# A nanobody against a β-strand site on a methyltransferase

An isoleucine sits in the middle of a β-strand of our target, a class I SAM-dependent methyltransferase from Nostocaceae. It offers a binder both a backbone to hydrogen-bond with and a nonpolar side chain to cover. The binder here is a nanobody (VHH).

Target sequence: MGLSDKIVCCLEVPEGENYDTIICFDVLEHLPDPVECLLDFEQWLNPEGKMILNWYFFKGFNQEYPMHLDDPQVIEKFFMKLQSQFLEVFHPYHITGRCYRKLLN

Starting nanobody: QVQLQESGGGLVAAGGSLRLSCAASGNSSSMMLAGWYRQAPGKERELVASIFSFGYTTYADSVKGRFTISRDNAKNTVYLAMASLKPEDTAVYYCAANFSRFISFRRITESLFNYWGQGTQVTVSS

Structure prediction before any mutation:
């Protein structure tokens, strides 16, 4: 049973509206192609919107997380896309994840 | 399955302090978002303060500088420290939470919270 089939939004937003904030923790390492999430997040976020992400692309020294994505080629594509479409921003209370806004222009 | 239990309410003189607690049970996951709402008689329920698992907090203008929201992840508990209490702070206070690892929103509204406590009365005498 693959985890890649579903990202579950906790709230419904009326059709035609975009989000100001997306939070996605402990999800990306369970997807076969997390770049697809970035494409969706860019489409869903308002121009001034932010997303707050974490990830753990590591199976563990003793394979504690055997289902985690750790394929270097997939991970490299994810970070290249993240850096090309989003800007990491400082957040004074943000210590367990990373905050990004869309690149304006 | 998941239950939120408020405690720490009661009667206090104006200028006094109270500390509300909200303990979550029935789920080993930490609250991604927790908040305190209040409802005074004849008024709409309003957000007082919120806190995200990563430490970001928000406050209603009417309580800034007097109330502090905090959390204890080991106890899966959220707190509201209330100082310099005024009669206008008299209300039933509700704890609310969202445990999802994926959350999207435009602004923090009541629909963002899928678990609610039963409420605790805070009464501030003049």
């Amino acid at each position: 049973m693959g985890l890649s089939d579903k990202i579950v939004c906790c709230l419904e937003v009326p059709e035609g509206e975009n989000y100001d904030t997306i939070i996605c923790f402990d999800v990306l390492e369970h997807l076969p192609d997390p770049v697809e999430c970035l494409l969706d997040f860019e489409q869903w976020l308002n121009p001034e919107g932010k997303m707050i992400l974490n990830w753990y692309f590591f199976k563990g020294f003793n394979q504690e997380y055997p289902m985690h994505l750790d394929d270097p080629q997939v991970i490299e594509k994810f970070f290249m896309k993240l850096q090309s479409q989003f800007l990491e921003v400082f957040h004074p209370y943000h210590i367990t994840g990373r905050c990004y806004r869309k690149l304006l222009n | 399955q998941v239950q939120l239990q408020e405690s720490g309410g009661g009667l206090v003189a104006a200028g006094g302090s109270l500390r509300l607690s909200c303990a979550a049970s029935g789920n080993s996951s930490s609250m991604m978002l927790a908040g305190w709402y209040r409802q005074a008689p004849g008024k709409e329920r309003e957000l007082v303060a919120s806190i995200f698992s990563f430490g970001y907090t928000t406050y209603a203008d009417s309580v800034k500088g007097r109330f502090t929201i905090s959390r204890d992840n080991a106890k899966n508990t959220v707190y509201l420290a209330m100082a310099s209490l005024k009669p206008e702070d008299t209300a039933v206070y509700y704890c609310a939470a969202n445990f999802s690892r994926f959350i999207s929103f435009r602004r923090i509204t009541e629909s963002l919270f899928n678990y609610w406590g039963q409420g605790t009365q805070v009464t501030v005498s003049s």

None of these nanobodies has been made or assayed, so all structures and binding effects are predictions. Residues are numbered sequentially along each chain, not by an antibody convention.

The isoleucine is target Ile23. In the starting model, Met32 of the nanobody's CDR1 loop and Phe52 and Phe54 of CDR2 gather around its side chain. CDR3 runs alongside the target strand, forming backbone hydrogen bonds through Arg101, Ile103 and Phe105. Each mutant is made from the best design so far, called the incumbent, and is compared with it.

## The flanks of the CDR3 strand

Mutating binder Arg106 to Tyr is predicted to weaken binding greatly. The arginine lies against target Glu17 and forms a salt bridge with it, whereas the mutant cannot be placed reliably on the target. Tyrosine is neutral and stiffer, so it may be a poor partner for this acidic loop.

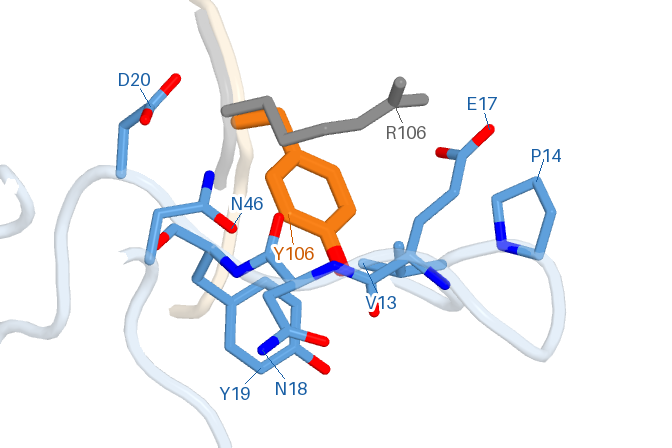
Binder Arg106 (gray) to Tyr (orange), laid onto the earlier pose, with target residues including Glu17, Asn18 and Asp20 in blue. These views use one predicted model apiece and draw its polar contacts as dashes; the discussion ignores those that don't recur across predictions.

Ser100 to Tyr, earlier in CDR3, is expected to give a weaker binder. The serine has no persistent contact with the target, and the mutant's binding geometry is uncertain, so contacts do not explain the loss. A large ring may crowd the loop or alter its shape.

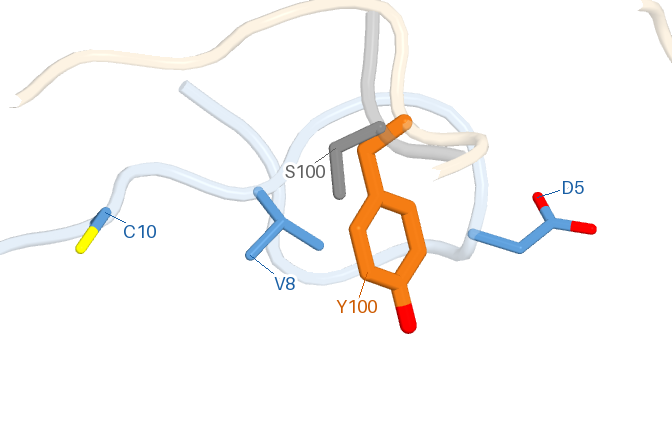
Binder Ser100 to Tyr, with target Asp5, Val8 and Cys10.

With binder Arg101 to Ile, the modelled interaction gets much weaker. Arg101 pairs its backbone with target Phe25, rests against that residue and forms a salt bridge with Asp26. No dependable complex emerges for the mutant. Isoleucine probably lacks the reach and polarity to serve both an aromatic and an acidic neighbour.

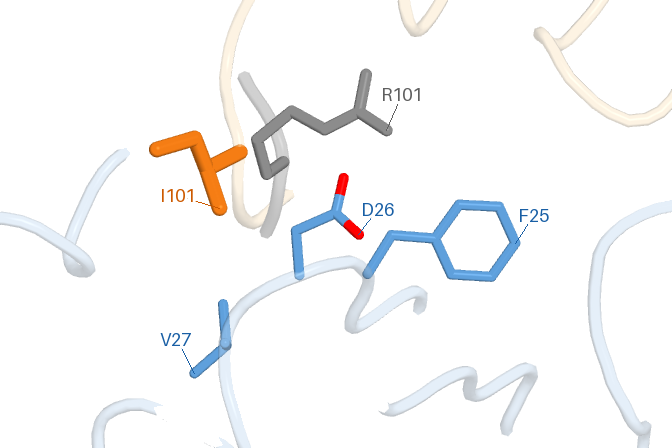
Binder Arg101 to Ile, with target Phe25, Asp26 and Val27.

## The CDR2 rim

Tyr56 to Ile in CDR2 is predicted to be tolerated, with no clear gain. Tyrosine touches target His91, and isoleucine keeps that contact while adding Tyr93. An extra contact does not necessarily improve a design, and the starting nanobody remains the incumbent.

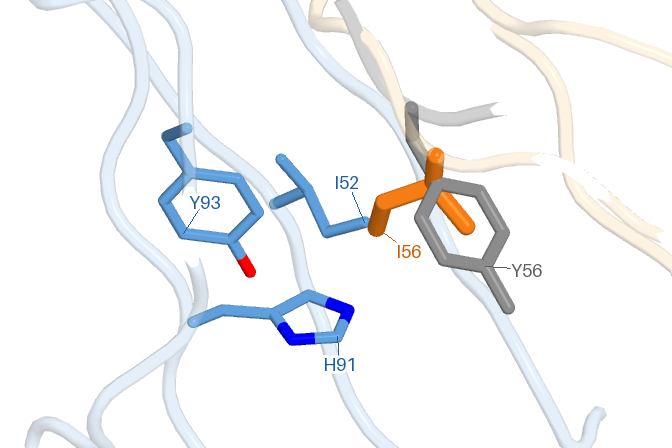
Binder Tyr56 to Ile, with target Ile52, His91 and Tyr93.

## The phenylalanines of CDR3

Changing binder Phe105 to Arg is predicted to be severely damaging. Phe105 makes backbone hydrogen bonds with target Asp20 and Thr21 and lies over Thr21, while the mutant finds no well-defined position. Arginine could in principle make the same backbone bonds, which suggests that the ring helps hold the pairing in place.

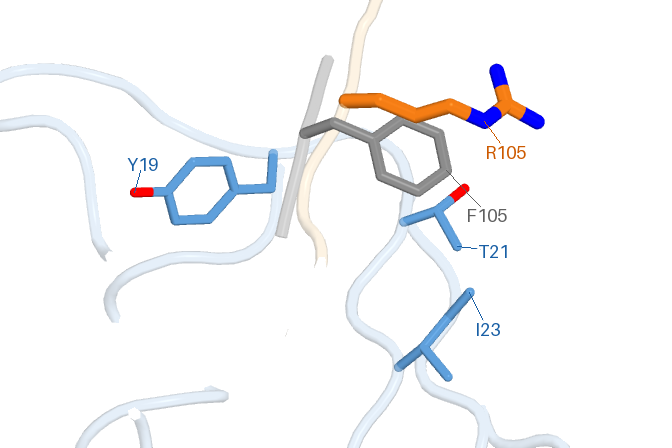
Binder Phe105 to Arg, with target Tyr19, Thr21 and Ile23.

The Phe102 to Trp mutant is expected to be a far weaker binder. The nanobody's phenylalanine nestles among target Ile7, Cys9, Ile22, Cys24 and Phe41, a hydrophobic pocket. With tryptophan, the model no longer settles on a binding mode. Both residues are aromatic, so the likely difficulty is the size and shape of the indole.

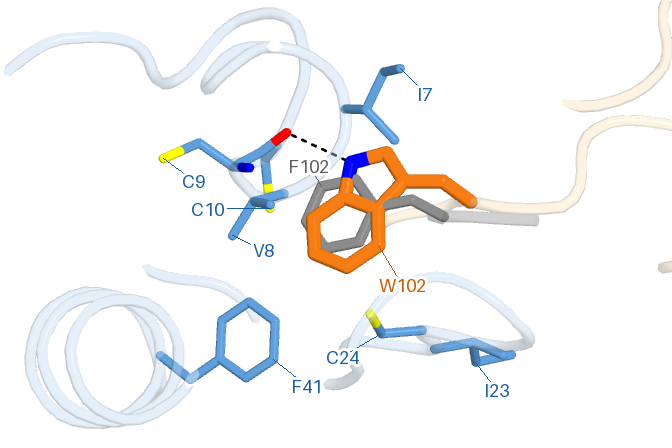
Binder Phe102 to Trp, with target Ile7, Cys9, Cys24 and Phe41.

Binder Phe105 to Gln is predicted to weaken binding sharply. The pairing with target Asp20 and Thr21 gives way to an uncertain arrangement. Since neutral glutamine fares poorly too, arginine's charge cannot be the whole explanation at this position. The shared problem is plausibly the loss of a flat, nonpolar surface.

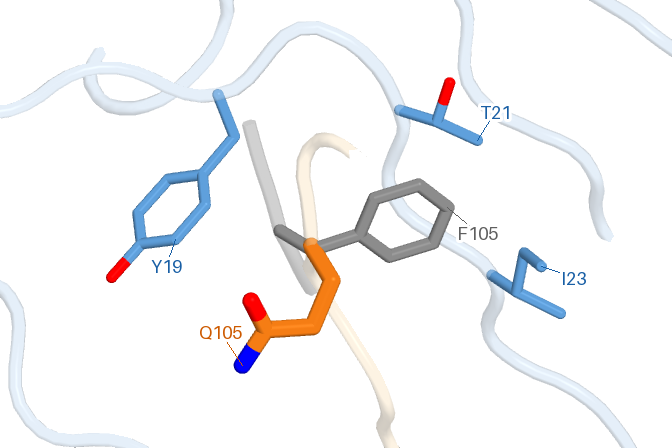
Binder Phe105 to Gln, with target Tyr19, Thr21 and Ile23.

## The aromatic residues of CDR2

Binder Tyr56 to Ser is predicted to strengthen binding. Tyrosine's contact with target His91 is exchanged for a serine contact with Tyr93. Isoleucine also reaches Tyr93 without benefit, so that contact alone is an unlikely cause. A small polar residue may simply sit more comfortably at this rim. The mutant becomes the incumbent, and Ser56 is carried forward.

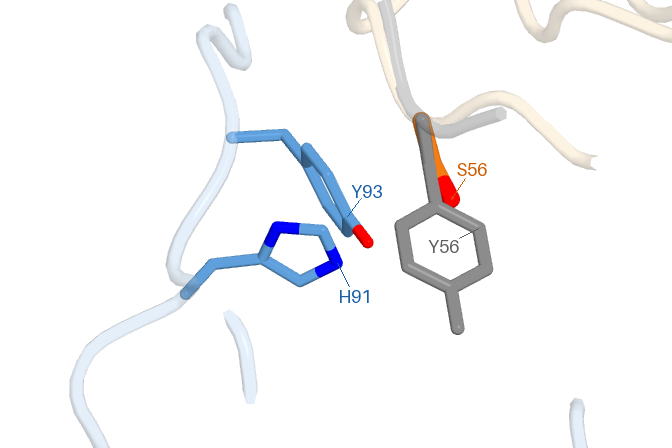
Binder Tyr56 to Ser, with target His91 and Tyr93.

Nearby in CDR2, Phe54 to Ile makes the modelled interaction much weaker. In the incumbent, the ring spans target Ile23, Phe25, Ile52 and His91, but the mutant has no trustworthy placement. Hydrophobicity alone seems insufficient here, as a shorter, branched side chain is unlikely to cover the same broad patch.

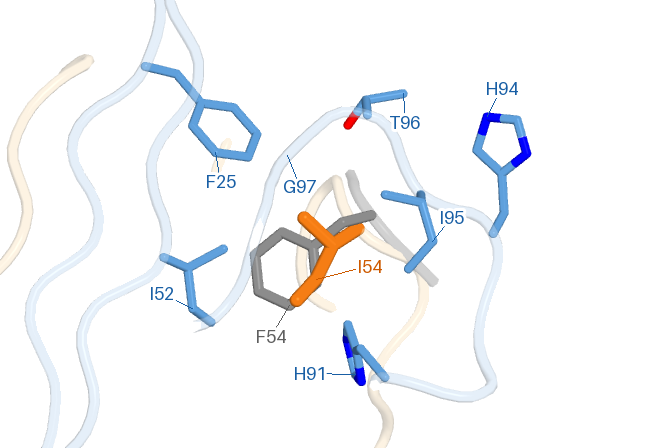
Binder Phe54 to Ile, with target Phe25, Ile52, His91 and His94.

## The middle of the paired strands

Ile103 to Met in CDR3 is predicted to be advantageous. Both residues form a backbone hydrogen bond with target Ile23, but methionine also packs against it, and binder Phe105 now touches Ile23 as well. The flexible, unbranched chain probably lets nonpolar groups close more snugly around that residue. Met103 joins Ser56 in the incumbent.

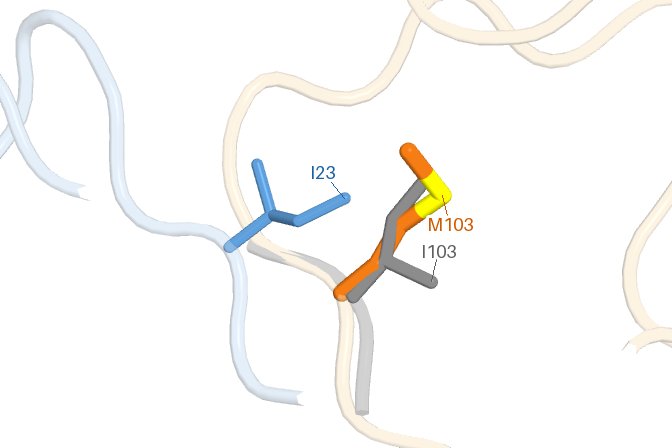
Binder Ile103 to Met, with target Ile23.

## The CDR2 turn and the CDR3 strand

Binder Gly55 to Asn leaves predicted binding essentially unchanged. Glycine only grazes target Tyr93, while asparagine rests against it more fully. The turn apparently has room for this side chain but gains little from it, so the incumbent keeps glycine.

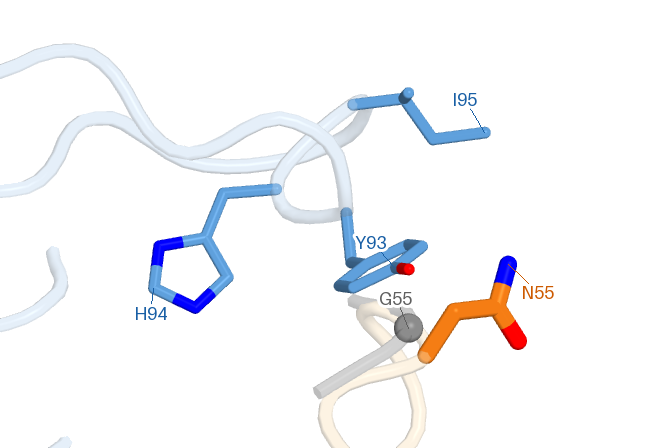
Binder Gly55 to Asn, with target Tyr93, His94 and Ile95.

Phe105 to Arg, now in a nanobody carrying Ser56 and Met103, is again predicted to be highly damaging. Here the phenylalanine covers target Ile23 as well as Thr21 and retains its backbone bonds, whereas the arginine mutant has no convincing fit. The changes elsewhere evidently do not make the ring dispensable.

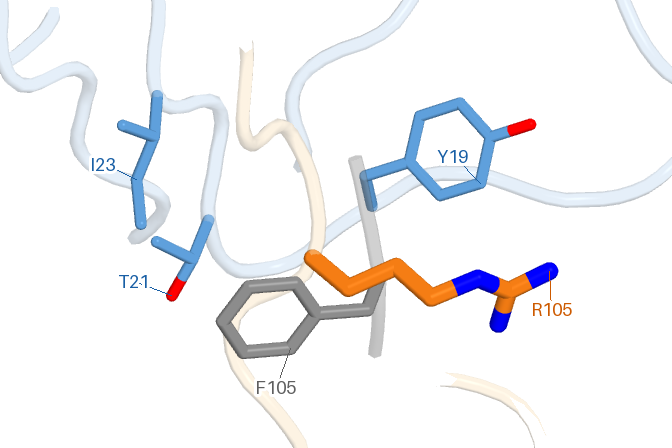
Binder Phe105 to Arg, laid onto the earlier pose, with target Tyr19, Thr21 and Ile23.

In CDR2, Thr57 to Ser is predicted to be neutral. Neither residue keeps up a contact with the target, which fits the indifference to losing a methyl group. Thr57 stays.

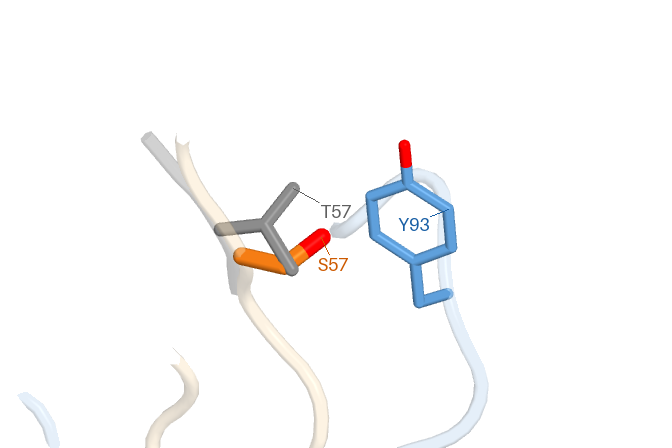
Binder Thr57 to Ser, with target Tyr93.

Mutating binder Phe102 to Asp is expected to produce a much weaker binder. The incumbent's ring sits against target Cys9, Ile22, Cys24 and Phe41, and without it the bound arrangement is unresolved. Aspartate would underfill the pocket and bury a charge there. Taken with the tryptophan mutant, this suggests that the pocket selects for both size and nonpolar character.

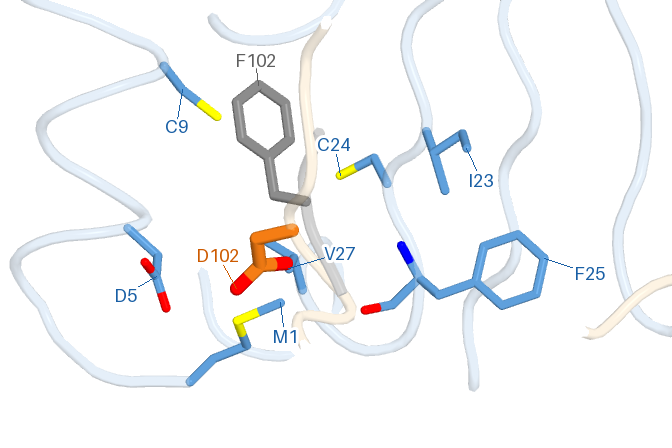
Binder Phe102 to Asp, laid onto the earlier pose, with target Cys9, Ile23, Cys24 and Phe25.

After binder Ser104 to Asp, the modelled interaction gets far weaker. Serine touches target Tyr19, while the aspartate mutant cannot be positioned with any certainty. A carboxylate may be costly to strip of water here, and the target's acidic Glu17 and Asp20 could add repulsion.

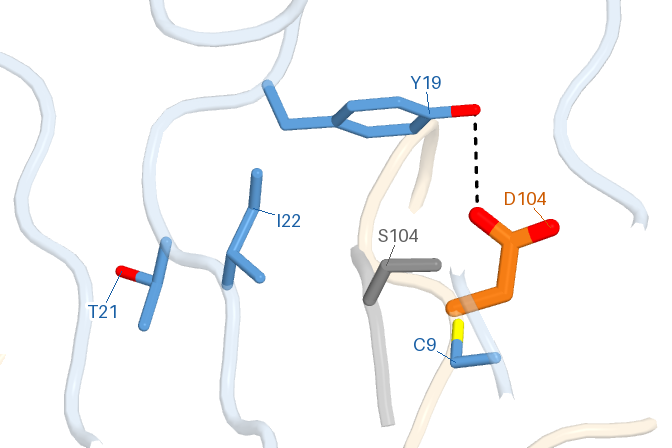
Binder Ser104 to Asp, with target Tyr19, Thr21 and Ile22.

Gly55 to Thr in CDR2 is predicted to weaken binding greatly. Glycine's faint brush with target Tyr93 hardly explains why the mutant lacks a reliable binding mode. Backbone geometry may be responsible: glycine and asparagine readily adopt turn conformations that are unfavorable for β-branched threonine.

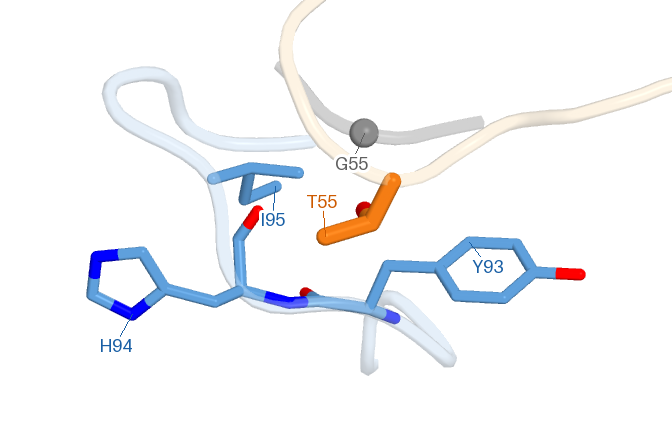
Binder Gly55 to Thr, laid onto the earlier pose, with target Tyr93, His94 and Ile95.

Binder Ser104 to Met is predicted to strengthen binding greatly. Where serine touches only target Tyr19, methionine also reaches Leu11, Ile22 and Trp44. It appears to fill a hydrophobic recess that serine leaves vacant, which would also account for the poor showing of aspartate. Met104 enters the incumbent.

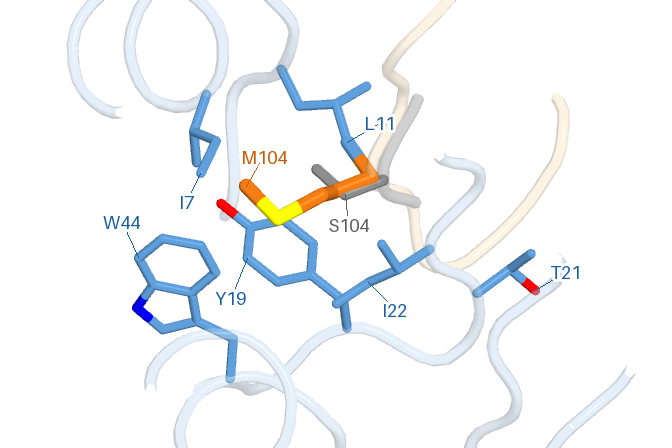
Binder Ser104 to Met, with target Leu11, Tyr19, Ile22 and Trp44.

## The whole interface

The best design overall combines Tyr56 to Ser, Ile103 to Met and Ser104 to Met. It is expected to be a much stronger binder than the starting nanobody, and its interface is modelled with confidence.

Final nanobody: QVQLQESGGGLVAAGGSLRLSCAASGNSSSMMLAGWYRQAPGKERELVASIFSFGSTTYADSVKGRFTISRDNAKNTVYLAMASLKPEDTAVYYCAANFSRFMMFRRITESLFNYWGQGTQVTVSS

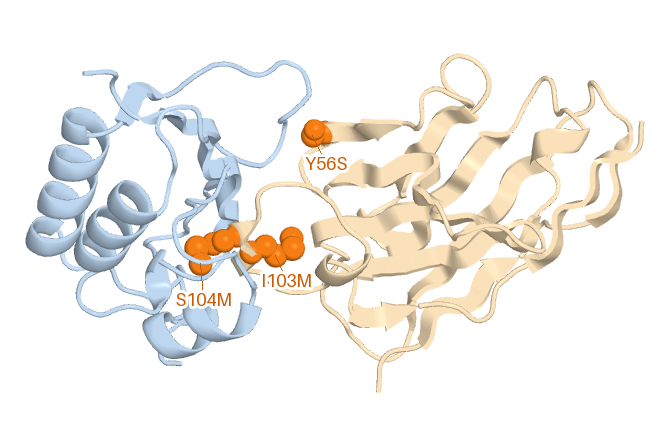
The final complex, with the target pale blue, the nanobody pale orange and its changed side chains, Ser56, Met103 and Met104, as orange spheres.

The predictions favor a binder whose CDR3 pairs its backbone with the target strand from Asp20 to Phe25 and surrounds that pairing with well-fitted nonpolar side chains. On one face, binder Phe102 occupies the pocket of target Ile7, Cys24 and Phe41, while Met104 extends toward target Leu11 and Trp44. On the other, binder Met103 and Phe105 join Met32, Phe52 and Phe54 around target Ile23. Phenylalanine is preferred over every replacement tried at positions 54, 102 and 105.

At binder positions 101 and 106, the predictions favor arginine. Neither starting salt bridge persists in the final model, where Arg101 lies against target Phe25 and Asp26 and Arg106 hydrogen-bonds to the backbone of target Asn18. Reach and hydrogen bonding may therefore matter as much as charge. At the CDR2 rim, the models prefer serine at 56 and accept glycine or asparagine at 55 and threonine or serine at 57.

The predictions argue against aspartate at binder positions 102 and 104, polar replacements at 105, added bulk at 100 or 102, and β-branched residues at 54, 55 or 101.